User: The target is the bacterial RNA-binding protein KhpA.

Target sequence: MTDPVTVDSPGRAFLQYVLEAIVEDHDVLFVEASTDDLGVLLTVRVSARDMGKLIGKGGQTVRALRTLIRVIGGNVHQRVNLKILEPE

Starting nanobody: QWQLVESGGGLVQAGGSLRLSCTASGFGSGADLIGWYRQTAGNEREWVAFIFRNGVTSYADSVKGRFTISRDNAKNTVYLQMNSLKPEDTAVYYCAAYGFDDDIVSWGQGTPVTVSS

The two are predicted to dock like this:
């Protein structure tokens, strides 16, 4: 049995928490971490109707999230990047 | 990067209809979404409707059922059909394009819409 997710990637839980607080479609919300030698990639999908909440006016919300996950990663000496998927 | 030009705004009576157009030039194929925002005096711009590269659409609750967004890729043009207009829809409407990977937002200059009671 592989360890399912006992040690969370930097920024993933933070991103999950914030997005659960702002989206309406929790069943669609998806946050996945992948890690390689260069760092952590947090991949996000929200419903089409919640995309405006994720992006924010003029991109301000998603830009703030990228900033904060980078700070979180910096505390543990890892690069953390955000990728947004198109809604289904 | 993208240059966006809106047209189709004007004065219309409540209950009427308008169709806005947004024509993109430059690297419009790079945008992950194109959509419409609107702004009243003294307020921040609010989103109205989006259309994504894959064709999925999304609408603000205040316009659902009344507004329809569509795209003509051959003309690099996005349309907003606005039906059953209300005085509350009075705003300057802006077309915007957004790229997810680089957080680039491009705006048009806006097209004013006035809905009289």
């Amino acid at each position: 049995m592989t360890d399912p997710v006992t040690v969370d990637s930097p920024g993933r839980a933070f991103l999950q928490y914030v997005l659960e607080a702002i989206v309406e479609d929790h069943d669609v919300l998806f946050v996945e971490a992948s890690t390689d030698d260069l760092g952590v990639l947090l991949t996000v999908r929200v419903s089409a109707r919640d995309m405006g909440k994720l992006i924010g006016k003029g991109g301000q919300t998603v830009r703030a999230l990228r900033t904060l996950i980078r700070v979180i990663g910096g505390n543990v000496h890892q690069r953390v990047n955000l990728k947004i998927l198109e809604p289904e | 990067q993208w240059q966006l030009v809106e047209s189709g705004g004007g004065l219309v009576q409540a209950g009427g209809s308008l169709r806005l157009s947004c024509t993109a030039s430059g690297f419009g194929s790079g945008a992950d979404l194109i959509g419409w925002y609107r702004q009243t005096a003294g307020n921040e711009r609010e989103w109205v409707a989006f259309i994504f590269r894959n064709g999925v659409t999304s609408y603000a609750d205040s316009v659902k059922g009344r507004f329809t967004i569509s795209r003509d890729n051959a003309k690099n043009t996005v349309y907003l059909q606005m039906n059953s207009l209300k005085p509350e829809d009075t705003a300057v409407y802006y077309c915007a394009a957004y790229g997810f990977d680089d957080d680039i937002v491009s705006w048009g200059q806006g097209t004013p819409v006035t809905v009289s009671s």

Advisor: All structures and binding effects here are predictions that await testing at the bench.

User: What does R53K/D103Q do, numbering each chain sequentially?

Advisor: Arg53 in CDR2 grazes target Glu86, while Asp103 in CDR3 forms a salt bridge with target Arg66. The mutant is predicted to be harmful, so the starting design remains the template. It has no reliable pose, possibly because neutral glutamine cannot keep that charge pair.

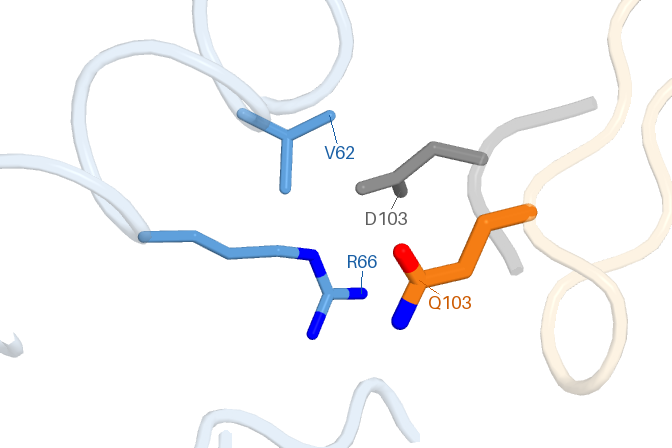
D103Q near target Val62 and Arg66, with the old side chain gray, the new one orange and target residues blue. Only one of the repeated predictions is pictured each time, with dashes for its possible hydrogen bonds; the discussion ignores those that don't recur across predictions.

User: What about D32N/L33R/D102R?

Advisor: In CDR1, Asp32 sits near the like-charged target Glu86, and Leu33 brushes target Met51 and Ile55. Asp102 in CDR3 makes no lasting contact. The calculation strongly disfavors this mutant and finds no dependable binding mode. Arginine at 33 may suit those nonpolar neighbors poorly.

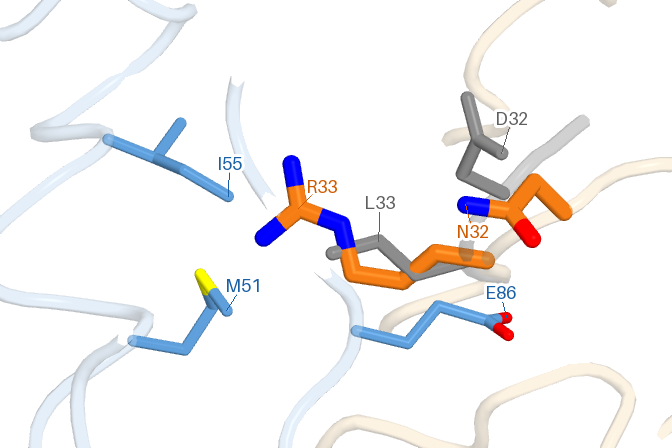
L33R and D32N with target Met51, Ile55 and Glu86.

User: And F52L/F100W?

Advisor: Phe52 in CDR2 rests against target Met51 and Pro87. Phe100 in CDR3 contacts target Met51, Ile84 and Glu86, and its backbone hydrogen-bonds to target Arg66. The pair is predicted to weaken binding greatly. The pose is uncertain; shrinking one side chain while enlarging the other may spoil the fit around Met51.

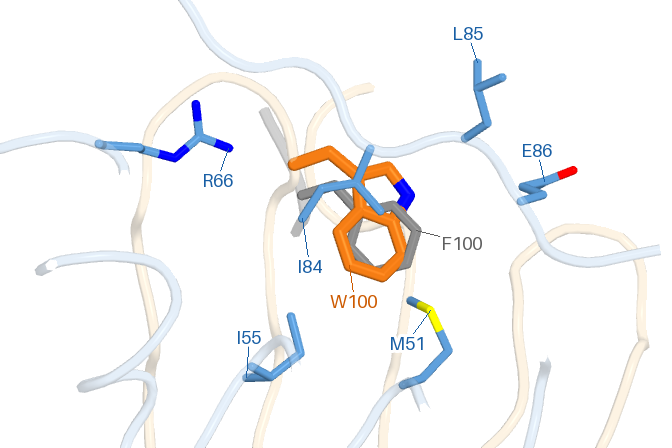
F100W among target Met51, Ile55, Arg66, Ile84, Leu85 and Glu86.

User: How does L33Q/N54K fare?

Advisor: Leu33 lightly touches target Met51 and Ile55. Asn54 in CDR2 hydrogen-bonds through its backbone to target Glu86 and also bonds to the backbone of target Pro87. The mutant underperforms badly in silico, with no trustworthy pose. Lysine may be too long to reproduce asparagine's close polar fit.

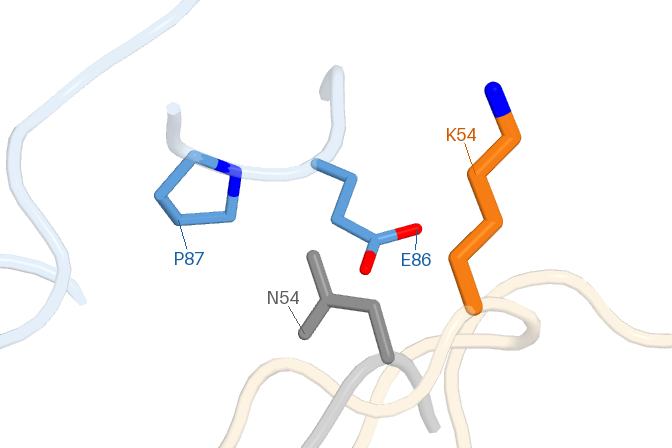
N54K beside target Glu86 and Pro87.

User: What happens with D32N/R53S?

Advisor: Asp32 puts a negative charge near target Glu86, which Arg53 only skims. This pair is predicted to be beneficial and becomes the template. Ser53 hydrogen-bonds to Glu86 through both backbone and side chain, while Asn32 just reaches it. Less repulsion, the new bonds or both could explain the gain.

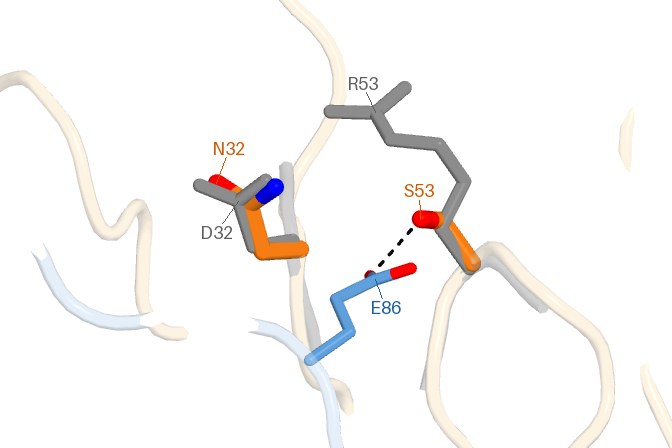
R53S and D32N around target Glu86.

User: What about N54F/F100W?

Advisor: Asn54 bonds to target Glu86 and Pro87, and Phe100 lies against target Met51, Ile84 and Glu86. The mutant is predicted to be highly deleterious and cannot be placed reliably. Phenylalanine lacks asparagine's polar amide, and tryptophan may be too bulky, but their effects are not separated.

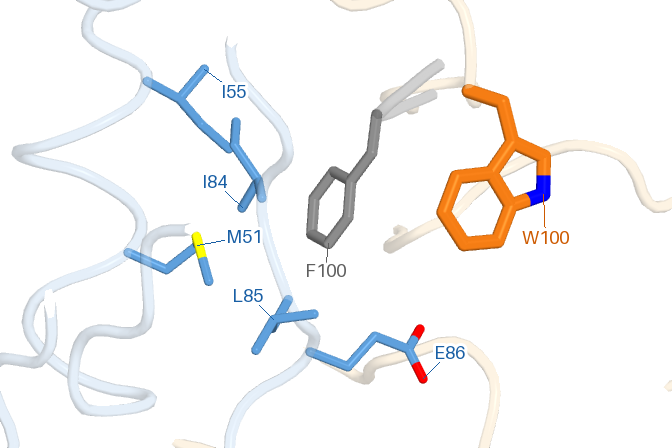
F100W with target Met51, Ile55, Ile84, Leu85 and Glu86.

User: And Y98F?

Advisor: Tyr98 in CDR3 leans on Ile55 in a target helix. The replacement is disfavored by the calculation. Phe98 keeps that contact, and binder Tyr37 gains one with target Lys57, so the contacts do not explain the decline.

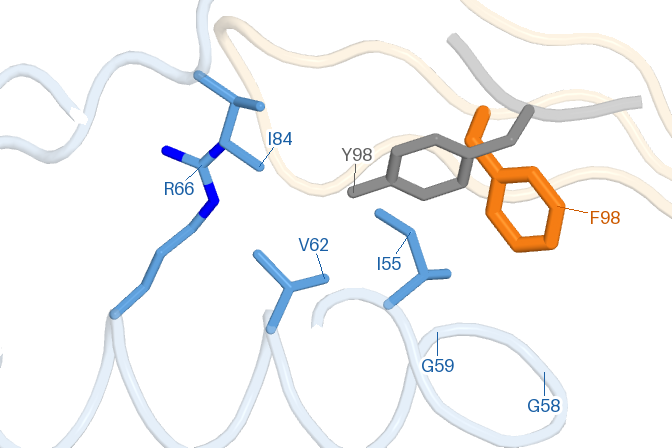
Y98F with target Ile55, Gly58, Gly59, Val62, Arg66 and Ile84.

User: What does V105F do?

Advisor: Val105 in CDR3 touches Gly58 in a target loop. The replacement is predicted to strengthen binding and joins the template. Phe105 covers both target Gly58 and Gly59, probably because glycines leave the backbone open to a flat ring.

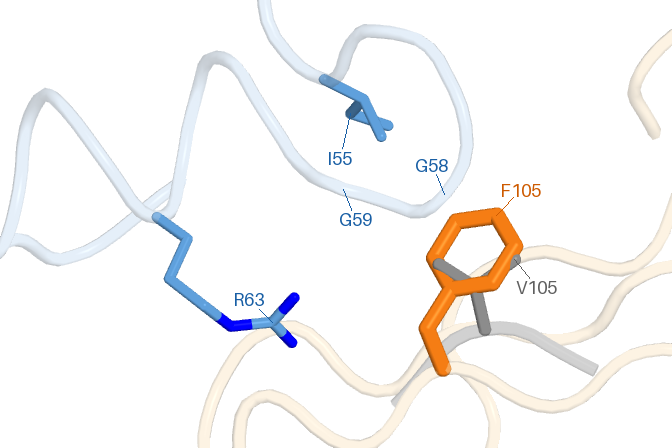
V105F near target Ile55, Gly58, Gly59 and Arg63.

User: How about Y98F/F105I?

Advisor: Tyr98 now contacts target Ile55 and Val62, while Phe105 spans the two glycines. The mutant underperforms in silico. Phe98 keeps both partners, but Ile105 reaches only target Gly58. Binder Ser58 gains a bond to the backbone of target Arg49, and binder Val56 loses target Pro87. Poorer loop coverage may contribute, as may Y98F.

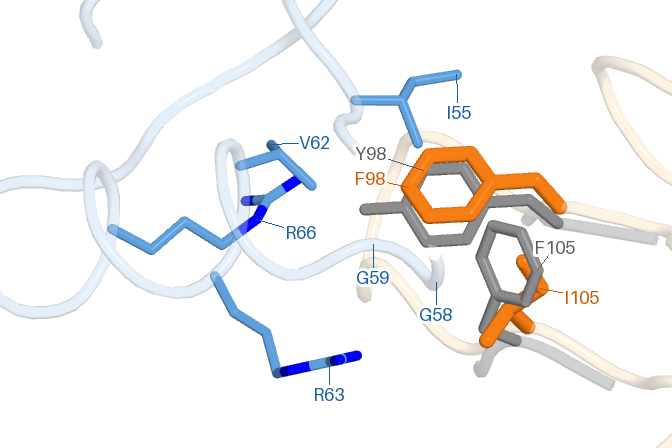
Y98F and F105I with target Ile55, Gly58, Gly59, Val62, Arg63 and Arg66.

User: And Y98D?

Advisor: Tyr98 lies against target Ile55 and Val62. Aspartate here is predicted to be very harmful, and no convincing pose emerges. A short, charged side chain probably cannot stand in for a ring on this hydrophobic surface.

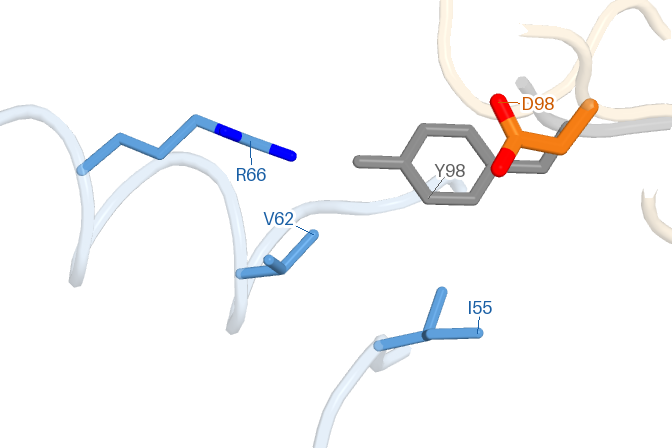
Y98D near target Ile55, Val62 and Arg66.

User: What comes of A31I/S58A/Y98F?

Advisor: Ala31 in CDR1 has no stable contact, Ser58 in CDR2 touches target Ala48 and bonds to its backbone, and Tyr98 meets target Ile55 and Val62. The calculation favors this mutant, making it the template.

Ile31 still has no steady partner, Ala58 nestles against target Ala48 and Arg49, and Phe98 keeps its neighbors. Binder Asn54 adds a hydrogen bond to target Glu86, while binder Val56 and Asp103 reach target Glu88 and Arg63, respectively. Since Y98F alone is disfavored on an earlier template, the gain may come from the other replacements or from the combination.

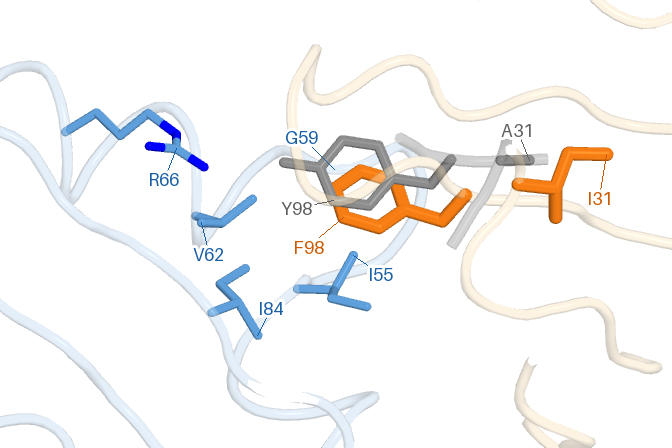
Y98F and A31I with target Ile55, Gly59, Val62, Arg66 and Ile84.

User: What about N54L/V56Y/F105D?

Advisor: Asn54 bonds to target Glu86 and Pro87, Val56 in CDR2 touches target Pro87 and Glu88, and Phe105 covers target Ile55, Gly58 and Gly59. The mutant is predicted to weaken binding sharply. Its placement is unresolved; losing both the amide and the ring is a plausible cause.

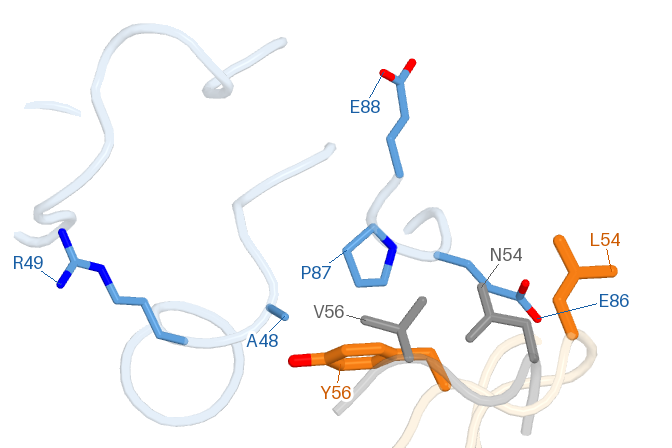
V56Y and N54L with target Ala48, Arg49, Glu86, Pro87 and Glu88.

User: And D101E?

Advisor: Asp101 in CDR3 has no persistent target contact. The replacement is predicted to be neutral, and the template stays. Glu101 keeps the charge and also lacks a partner, which may be why. Binder Val56 loses target Glu88, and binder Phe105 loses target Gly59, at no evident cost.

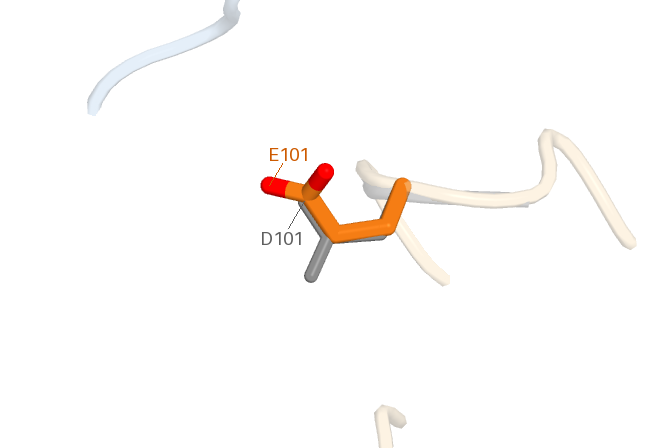
D101E, with no target residue near enough to draw.

User: How does F50G/S53R do?

Advisor: Phe50 in CDR2 sits on target Met51 and Gly52, and Ser53 hydrogen-bonds to target Glu86. The pair is predicted to be deleterious. Gly50 makes no steady contact, and Arg53 bonds to Glu86 only through its backbone. Binder Trp47 and Val56 lose target Arg49 and Glu88, respectively, and binder Asn54 loses one bond to Glu86. Removing the ring and the hydroxyl probably loosens this region.

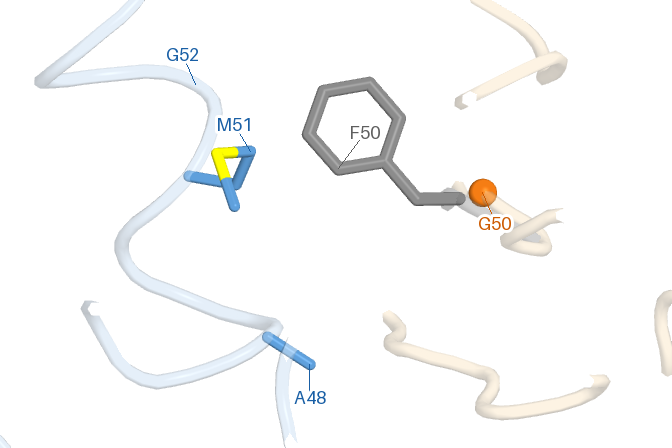
F50G beside target Ala48, Met51 and Gly52.

User: What about F52V/N54Y/F105T?

Advisor: Phe52 contacts target Ala48, Met51 and Pro87, Asn54 bonds to target Glu86 and Pro87, and Phe105 covers target Ile55 and the glycine loop. The mutant is heavily disfavored by the calculation and has no credible pose. Two lost rings and a bulkier residue at 54 could all contribute.

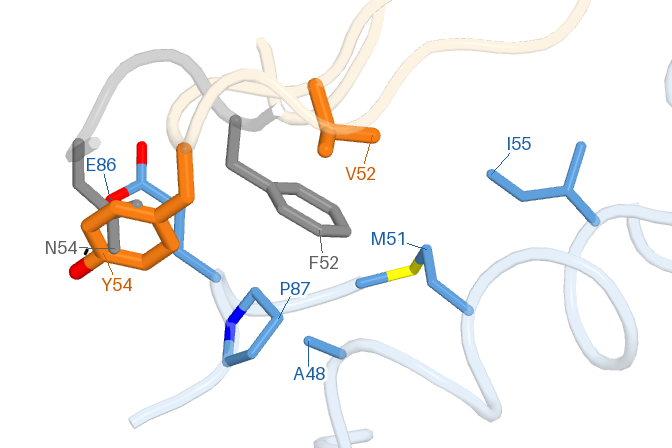
N54Y and F52V with target Ala48, Met51, Ile55, Glu86 and Pro87.

User: And G28T?

Advisor: Gly28 in CDR1 makes no regular contact with the target. The replacement is predicted to be harmless but is not carried forward. Thr28 likewise finds no partner, which likely explains the tolerance. The same two contacts lapse as with D101E.

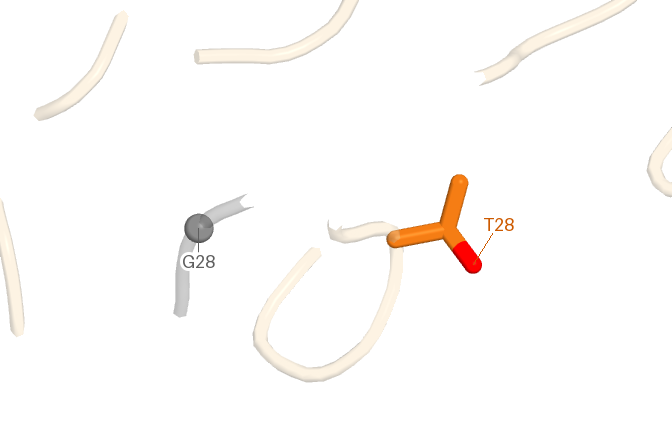
G28T, with no target residue within drawing range.

User: What does F50H/F100K do?

Advisor: Phe50 rests on target Met51 and Gly52, and Phe100 on target Met51, Ile84, Leu85 and Glu86. The mutant underperforms severely in silico. His50 merely brushes Gly52. Lys100 keeps the backbone bond to target Arg66, touches Ile84 and bonds to its backbone, but loses the other partners. Binder Leu33 gains target Ile55, while binder Val56 loses target Glu88. The new contacts apparently cannot repay the lost aromatic cover over Met51.

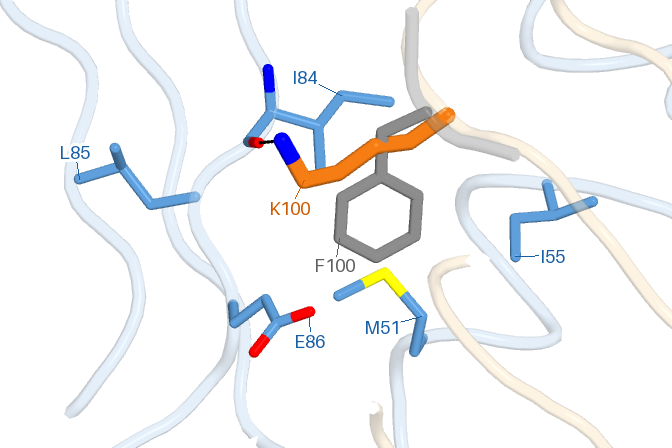
F100K among target Met51, Ile55, Ile84, Leu85 and Glu86.

User: How about V56Y alone?

Advisor: Val56 touches target Pro87 and Glu88. Tyrosine here is predicted to weaken binding. It keeps both partners, so the contacts offer no clear reason.

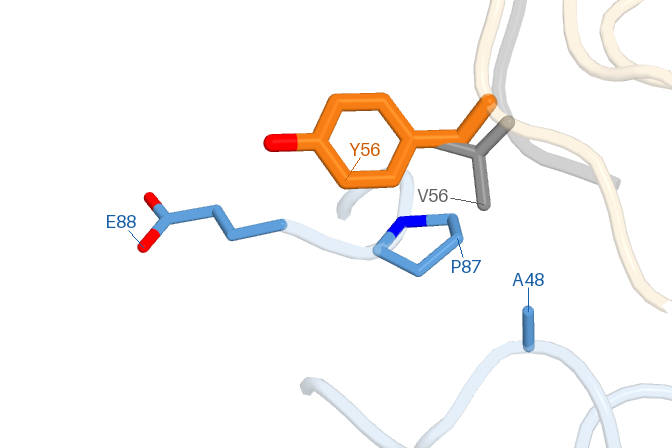
V56Y near target Ala48, Pro87 and Glu88.

User: And F52H?

Advisor: Phe52 lies among target Ala48, Met51 and Pro87. The replacement is predicted to be strongly deleterious, leaving no reliable pose. Histidine is probably too polar for these nonpolar neighbors, despite its ring.

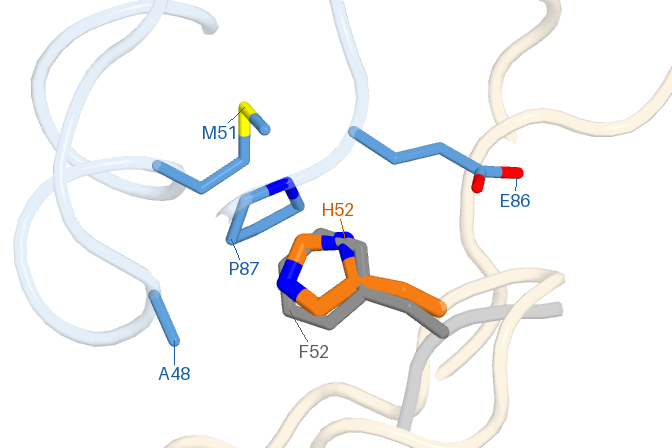
F52H with target Ala48, Met51, Glu86 and Pro87.

User: Which design is best overall?

Advisor: The template carrying A31I/D32N/R53S/S58A/Y98F/V105F, which far outperforms the starting nanobody in silico and has a confidently predicted interface.

Final sequence: QWQLVESGGGLVQAGGSLRLSCTASGFGSGINLIGWYRQTAGNEREWVAFIFSNGVTAYADSVKGRFTISRDNAKNTVYLQMNSLKPEDTAVYYCAAFGFDDDIFSWGQGTPVTVSS

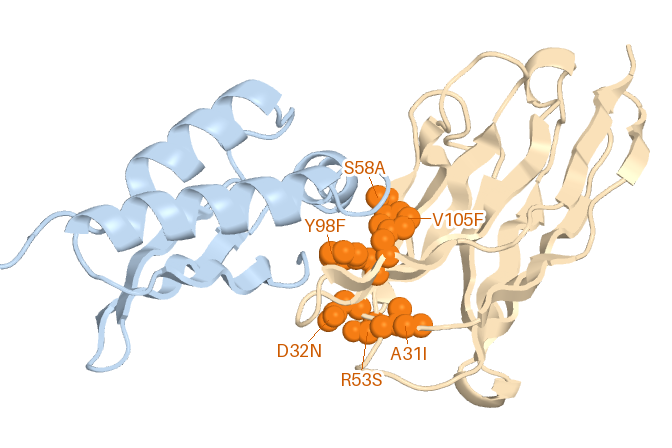
The whole final complex, with the target pale blue, the binder pale orange and side chains that differ from the start as orange spheres.

User: What does this target want from a binder?

Advisor: The predictions favor aromatic rings on its nonpolar surfaces: binder Phe50, Phe52 and Phe100 around target Met51, a ring at 98 against target Ile55 and Val62, and binder Phe105 over target Gly58 and Gly59. Single replacements support this at 52, 98 and 105, whereas 50 and 100 change only in combinations.

They also favor small, neutral hydrogen-bonding residues around target Glu86, namely binder Asn32, Ser53 and Asn54. The best design keeps compact residues at 56 and 58, plus salt bridges from binder Glu44 and Asp103 to target Lys57 and Arg66.

The calculations argue against trading the rings for small, polar or charged side chains, against tyrosine at 56, and against combinations that put larger residues at 54 or tryptophan at 100.